# Changing a minibinder for glucosamine 6-phosphate N-acetyltransferase

The target was glucosamine 6-phosphate N-acetyltransferase from Harpellales.

Target sequence: MRSGELLYDEELLRSELLSIVPPGYKIRPLSIHDYKKGLMECLESLTVIGNVTEQMFVERFLKMKSKGSYYVTVVVDEVKDKIVATGTLFNEFKFVRSCGTVGHIEDIAVHKDYQGKKLGAIIINNLKNIAIKIQCYKITLNCNNDNIRFYEKCGFSLKDNQMTLYLNGTQKL

Starting binder sequence: SEFIERFMDTFGAYDEETLEAMSEEQLDKALRFLITVQFPGTPLAEDQLARLDAGESLEDVVAEVAENKEEYMEEQRRQ

Computed backbone of the complex, before any changes:
Amino acid sequence: MRSGELLYDEELLRSELLSIVPPGYKIRPLSIHDYKKGLMECLESLTVIGNVTEQMFVERFLKMKSKGSYYVTVVVDEVKDKIVATGTLFNEFKFVRSCGTVGHIEDIAVHKDYQGKKLGAIIINNLKNIAIKIQCYKITLNCNNDNIRFYEKCGFSLKDNQMTLYLNGTQKL
Amino acid sequence: SEFIERFMDTFGAYDEETLEAMSEEQLDKALRFLITVQFPGTPLAEDQLARLDAGESLEDVVAEVAENKEEYMEEQRRQ
């Protein structure tokens, strides 16, 4: 895959250490071509997707690429050429901590037919590696209570609370 | 195996099938990666990576990480 078609420089995922994906899988940055490889189906395991067309995907991809703070990463089943896991690292620039930066993990999803292979932990550990390379001083995320133990095994600690205000009218809980 | 179970318990990464398929060289690289990303910039990580560089067995390093992980997690919570 040509580097110009990837959301971010694949070198950020490289390590002298072994890639931690199972045989038959590949981890890489999101590609501009990934709409047709089942990205939306993978994300459906996480939340409501709505009607996302290929044109909408490409426009959002290009906006993320232009901004440069989005590290959307996918795991691909190489036999089926299908995205089976995804996760996002977003890099927030700050003035505090000597103009530090905070990594935000968002939208971790594993395709429903690929559960039990630790693909979620694989995505998260590789996003943590990116955050270290771009020198984030911390990584934060939000999760429901059912996932606290999972993220603790990944090295996170429960801290603080999330406060949410929906801006689009009545929200279902 | 007992080593595979402890590895899975300690790091929460890779399923048993994947770990059993790894060569010792692959296990070494995976272990170093996980230590780096789960305990970044800590004395625990520095010490264990140095022990691997010195030729200590993967089994001994995983055991030491497992023994010290809870203390590290508690220290992290206090910050």
């Amino acid at each position: 895959m040509r580097s110009g078609e990837l959301l971010y420089d694949e070198e950020l995922l490289r390590s002298e250490l072994l890639s931690i994906v199972p045989p038959g899988y590949k981890i890489r940055p999101l590609s501009i071509h990934d709409y047709k490889k089942g990205l939306m189906e993978c994300l459906e395991s996480l939340t409501v997707i709505g009607n996302v067309t290929e044109q909408m995907f490409v426009e959002r991809f290009l906006k993320m690429k232009s901004k440069g703070s989005y590290y959307v990463t996918v795991v691909v089943d190489e036999v089926k050429d299908k995205i089976v896991a995804t996760g996002t690292l977003f890099n927030e620039f700050k003035f505090v901590r000597s103009c530090g930066t905070v990594g935000h993990i968002e939208d971790i999803a594993v395709h429903k037919d690929y559960q039990g292979k630790k693909l979620g932990a694989i995505i998260i550990n590789n996003l943590k590696n990116i955050a270290i390379k771009i020198q984030c001083y911390k990584i934060t995320l939000n999760c429901n209570n059912d996932n606290i133990r999972f993220y603790e095994k990944c090295g996170f600690s429960l801290k603080d609370n999330q406060m949410t205000l929906y801006l689009n009218g009545t929200q279902k809980l | 195996s007992e080593f595979i179970e402890r590895f899975m318990d300690t790091f929460g990464a890779y399923d048993e099938e994947t770990l059993e398929a790894m060569s010792e060289e692959q296990l070494d690289k995976a272990l170093r990666f996980l230590i780096t990303v789960q305990f970044p910039g800590t004395p625990l990580a520095e010490d264990q990576l140095a022990r691997l560089d010195a030729g200590e067995s993967l089994e001994d390093v995983v055991a030491e990480v497992a023994e010290n992980k809870e203390e590290y997690m508690e220290e992290q919570r206090r910050q």

Every structure and outcome here was computed, and none was measured.

## Phe33→Tyr

Phe33→Tyr, in the binder's third helix, was predicted to impair binding. The original phenylalanine lay against the target's Leu17, Asn125, Asn126 and Asn129. Tyrosine hydrogen-bonded to the Asn125 backbone and reached Ser19, but left Asn126. Elsewhere, some contacts formed while others broke, including the hydrogen bond from binder Gln76 to target Gly155. Making room for the hydroxyl may have shifted the binder, and the change was dropped.

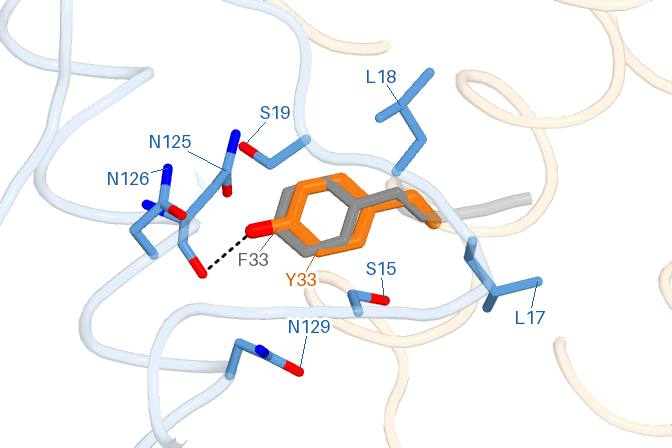
Phe33→Tyr, with the old side chain in gray, the new one in orange, and target residues including Leu17, Ser19 and Asn125 in blue. Only one of the repeated predictions is pictured each time, with dashes for its possible hydrogen bonds; the discussion ignores those that don't recur across predictions.

## Val37→Asp and Met73→His

Together, Val37→Asp in helix 3 and Met73→His in helix 5 were predicted to impair binding severely. Valine had sat among the target's Asn125, Lys128, Asn129 and Ile132, and methionine against its Gly155. The new design could not be placed reliably on the target. Burying a charged aspartate is a plausible cause, although the histidine may also have contributed.

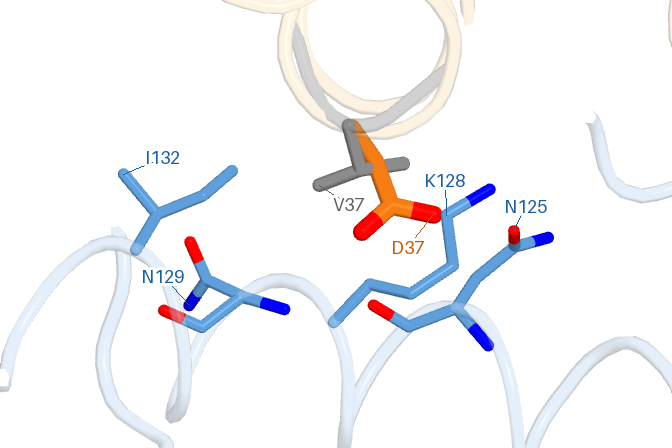
Val37→Asp, overlaid on the parent's pose beside target Asn125, Lys128, Asn129 and Ile132.

## Arg32→Phe and Thr36→Leu

A design with Arg32→Phe and Thr36→Leu, both in helix 3, had greatly impaired predicted binding. Arginine had rested on the target's Leu17, while threonine only grazed Leu17 and Ile132. Greasier side chains might seem suited to such neighbors, but no dependable model of the complex emerged to show what went amiss.

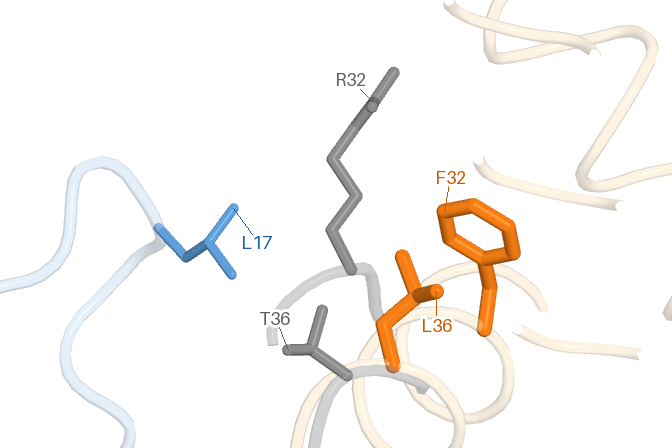
Arg32→Phe and Thr36→Leu, superimposed on the parent's pose near target Leu17.

## Pro40→Arg

Pro40→Arg, in the loop after helix 3, was predicted to impair binding sharply. Arginine touched the target's Ile132, just as proline had. Farther away, however, binder Gln76 lost its hydrogen bonds to target Gly155 and Ser157. Proline restricts the backbone, so it may have helped hold the rest of the binder in position.

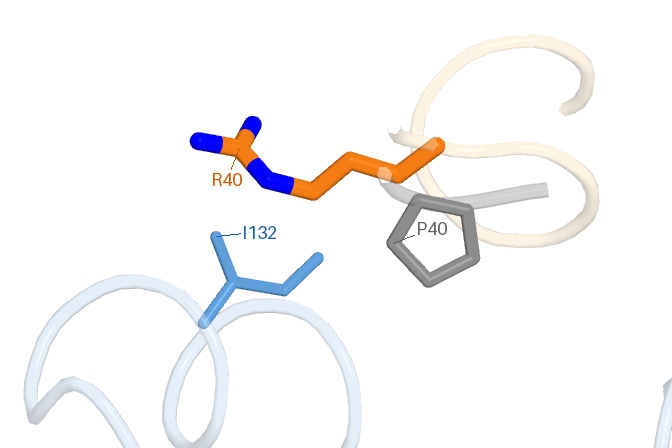
Pro40→Arg next to target Ile132.

## Ala30→Tyr and Met73→Val

Predicted binding was heavily impaired by Ala30→Tyr in helix 3 combined with Met73→Val in helix 5. Alanine had made no lasting target contact, methionine had covered the target's Gly155, and the new design's placement was uncertain. Tyrosine could have been too bulky, or the short, branched valine a poor fit for its helix; this design could not separate the two.

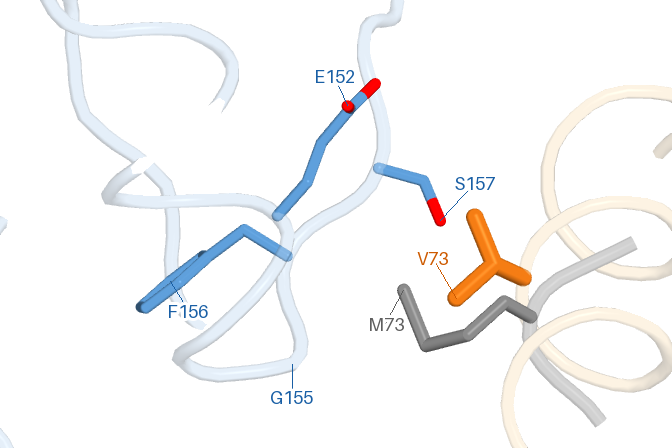
Met73→Val with target Glu152, Gly155, Phe156 and Ser157.

## Thr18→Phe and Arg77→Tyr

Thr18→Phe in helix 2 and Arg77→Tyr in helix 5 left predicted binding essentially unchanged. Where threonine had met only the target's Pro22, phenylalanine spread across Ile20, Val21, Pro22 and Pro23. Tyrosine replaced arginine's glancing contacts with packing and a backbone hydrogen bond at target Ser157.

Meanwhile, binder Tyr14 stopped packing against target Ile20, and binder Gln76 lost its bonds to Gly155 and Ser157. Gains and losses apparently canceled, and the starting binder remained the parent sequence.

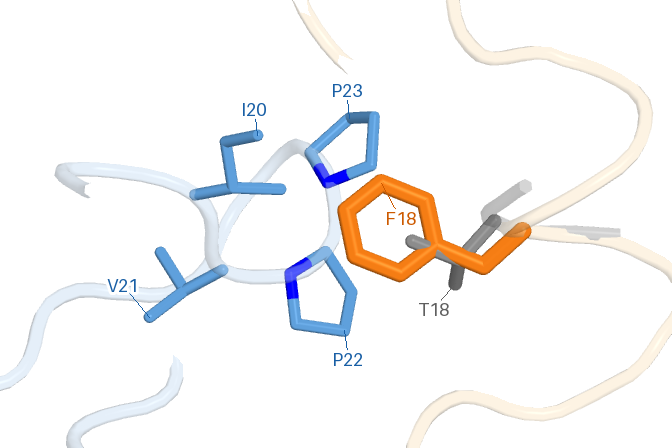
Thr18→Phe alongside target Ile20, Val21, Pro22 and Pro23.

## Phe11→Thr and Gln38→Asn

Pairing Phe11→Thr in helix 1 with Gln38→Asn in helix 3 was predicted to impair binding. Position 11 only brushed the target's Lys153, before and after. Asparagine turned glutamine's faint contact with target Lys128 into a hydrogen bond, but binder Gln76 lost its bond to target Gly155. Removing a large aromatic side chain might also have loosened the binder's own packing.

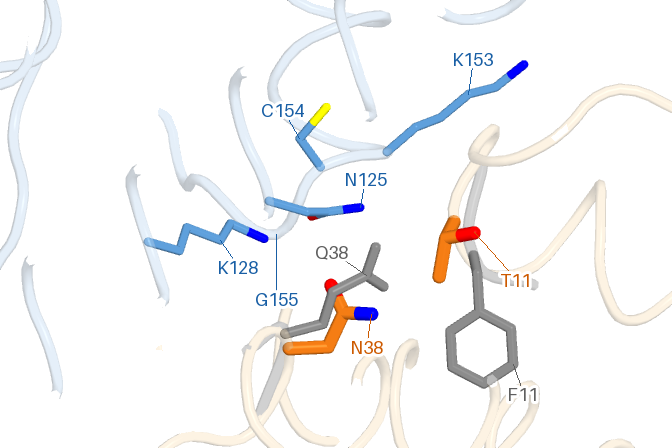
Phe11→Thr and Gln38→Asn near target Asn125, Lys128, Lys153 and Cys154.

## Phe33→Glu

Phe33→Glu was predicted to impair binding drastically. With the helix 3 ring gone from between the target's Leu17 and its cluster of asparagines, no convincing bound arrangement was found. Polar as those asparagines are, the site probably could not repay the cost of stripping water from a carboxylate.

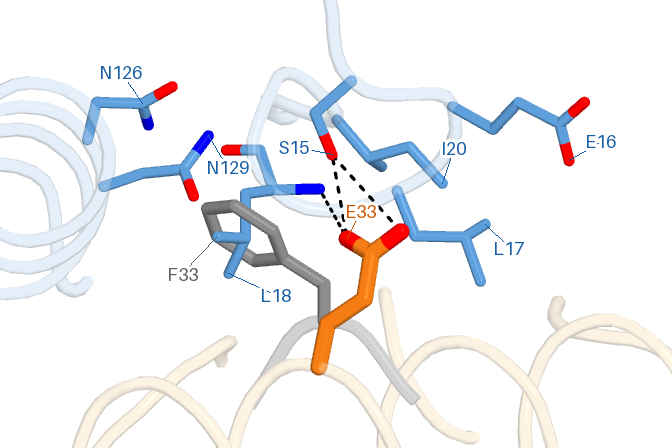
Phe33→Glu among target residues including Leu17, Ile20, Asn126 and Asn129.

## Phe33→Asn

At the same position, Phe33→Asn impaired predicted binding, though less than glutamate had. Asparagine stayed against the target's Leu17 and hydrogen-bonded to Asn129, but gave up the packing with Asn125 and Asn126. A new salt bridge between binder Arg77 and target Glu152 did not rescue the design. The ring's broad coverage seemed to be worth more than these polar gains.

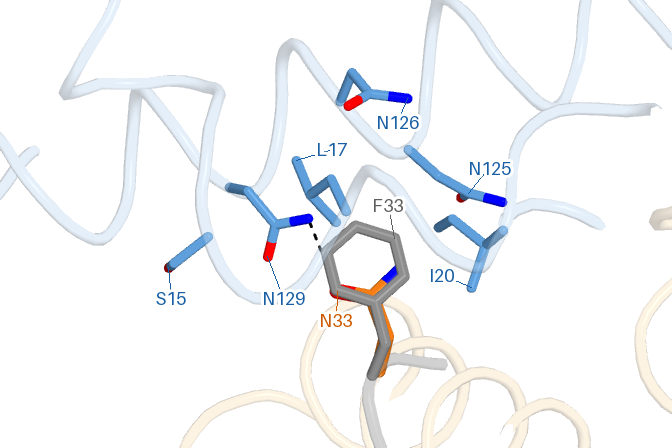
Phe33→Asn with target Leu17, Asn125, Asn126 and Asn129.

## Phe33→Thr

With Phe33→Thr, predicted binding was strongly impaired, and the binder had no trustworthy position on the target. Threonine is small and branches close to the backbone, so it probably could not span the gap from the target's Leu17 to Asn129 as phenylalanine had.

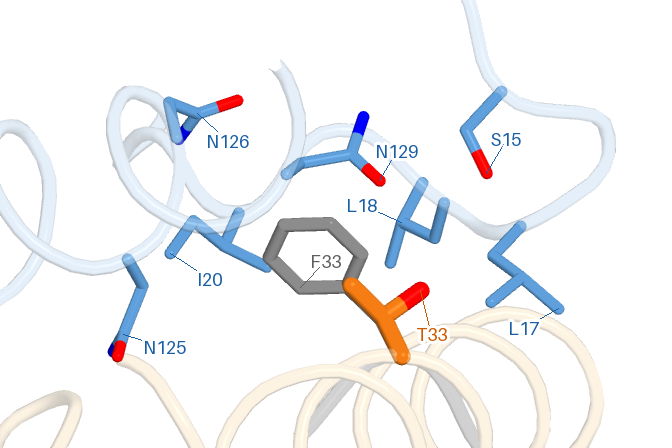
Phe33→Thr, overlaid on the parent's pose near target Leu17, Ile20, Asn125 and Asn129.

## Tyr14→Trp and Met73→Leu

Tyr14→Trp, in the loop after helix 1, and Met73→Leu in helix 5 were jointly predicted to impair binding. Tryptophan preserved tyrosine's packing and backbone hydrogen bond at the target's Ile20, and also reached Ser19 and Ile122. Leucine still touched target Gly155, but binder Gln76 no longer bonded to that residue. That loss may have mattered, though neither change could be blamed alone.

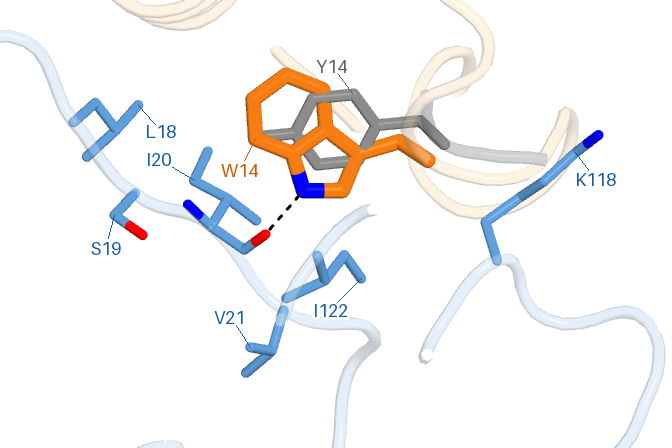
Tyr14→Trp beside target residues including Ser19, Ile20 and Ile122.

## Lys29→Ile

Lys29→Ile, in helix 3, was predicted to improve binding. Lysine had leaned on the target's Leu18, whereas isoleucine settled against Ile20, which binder Tyr14 already touched. Replacing a flexible, charged side chain with a compact hydrophobic one likely enclosed Ile20 better, outweighing the lost contact between binder Arg32 and target Leu17. This design became the parent sequence.

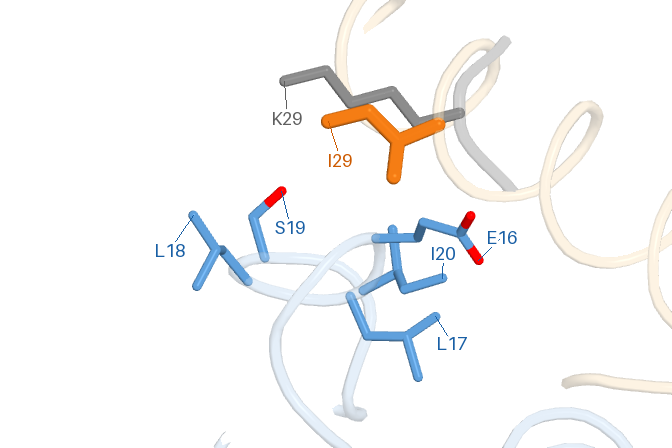
Lys29→Ile along the target stretch from Glu16 to Ile20.

## Tyr14→Val and Phe33→Met

On the new parent sequence, Tyr14→Val with Phe33→Met was predicted to impair binding severely. Both rings had touched the target's Ile20, with tyrosine also bonding to its backbone and phenylalanine extending to Leu17 and the asparagines. Without them, the complex could not be modelled with confidence. Hydrophobicity alone seemed insufficient at one or both positions.

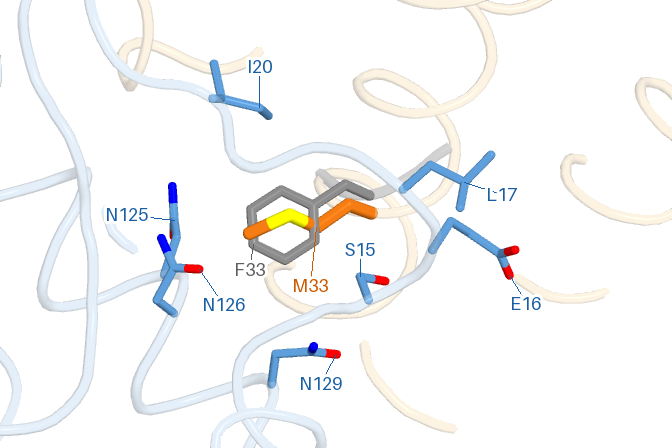
Phe33→Met amid target Leu17, Ile20, Asn125, Asn126 and Asn129.

## Tyr14→Phe and Arg78→Gln

The loop change Tyr14→Phe, made with Arg78→Gln in helix 5, greatly impaired predicted binding. Phenylalanine kept the packing against the target's Ile20 and Ile122 but had no hydroxyl to bond to the Ile20 backbone. Position 78 lost only a marginal contact with target Lys159. The missing hydrogen bond was thus the likelier cause, although no design tested it alone.

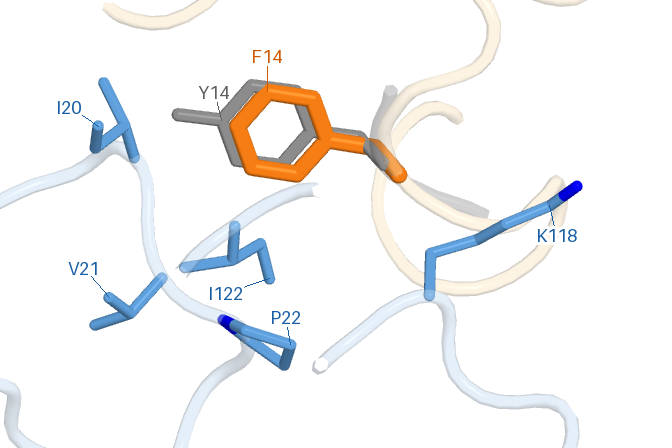
Tyr14→Phe near target Ile20, Pro22 and Ile122.

## Gln26→Asp

Gln26→Asp, in helix 3, was predicted to impair binding by a wide margin. Glutamine had hydrogen-bonded to the backbone of the target's Ser19, while aspartate merely skimmed Ile20. The aspartate side chain is shorter and cannot donate a hydrogen bond when charged, either of which could explain the loss.

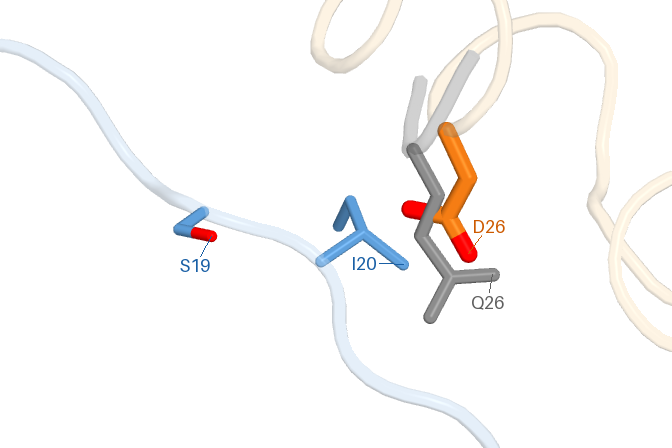
Gln26→Asp beside target Ser19 and Ile20.

## Glu5→Ala and Met22→Phe

Glu5→Ala in helix 1 and Met22→Phe, in the loop before helix 3, were together predicted to improve binding. Position 5 had no persistent target contact in either form. Phenylalanine lay against the target's Ile20, as methionine had, and binder Tyr14 gained contact with target Pro22. The rigid ring may have firmed up this hydrophobic cluster, and alanine may have stabilized its helix. Their contributions could not be separated, and both were kept.

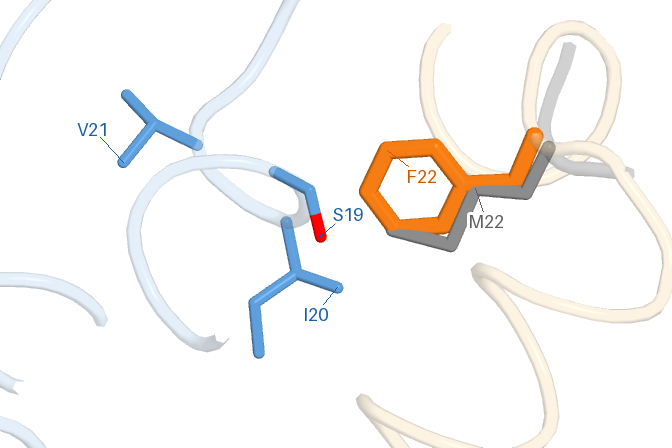
Met22→Phe with target Ser19, Ile20 and Val21.

## What the predictions favored

The best design carried Glu5→Ala, Met22→Phe and Lys29→Ile. Its interface was modelled confidently, and its predicted binding was greatly improved over the start.

Final binder sequence: SEFIARFMDTFGAYDEETLEAFSEEQLDIALRFLITVQFPGTPLAEDQLARLDAGESLEDVVAEVAENKEEYMEEQRRQ

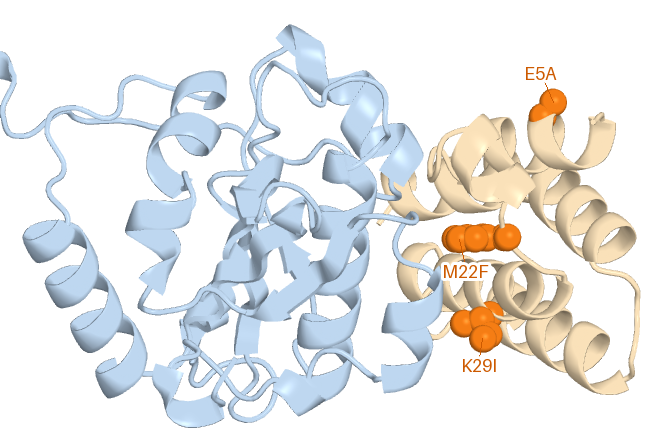
The final complex, with the target in pale blue, the binder in pale orange, and side chains that differ from the start as orange spheres.

The predictions favored a hydrophobic enclosure around the target's Ile20, formed by the binder's Tyr14, Phe22, Ile29, Ala30 and Phe33. They also favored side chains able to hydrogen-bond to the nearby target backbone: tyrosine at 14 and glutamine at 26. At the edge of this patch, binder Asp15 and Glu17 formed salt bridges with target Lys117, though neither was varied.

Against the target helix bearing Asn125 and Asn129, phenylalanine at 33 outperformed every alternative tried. Nonpolar Val37 sat beside it, and proline was preferred to arginine in the following loop. In helix 5, Met73 and Gln76 held the target's Gly155 and Ser157, and several poorer designs lost the Gln76 bond to Gly155. Support for Val37 and Met73 was less direct, since they were changed only in paired designs.

For this target, the predictions argued against small polar or charged residues at 33, against removing the hydrogen-bond donors at 14 and 26, and against adding contacts at the expense of existing backbone bonds. They favored keeping those bonds while building nonpolar packing around the target's Ile20.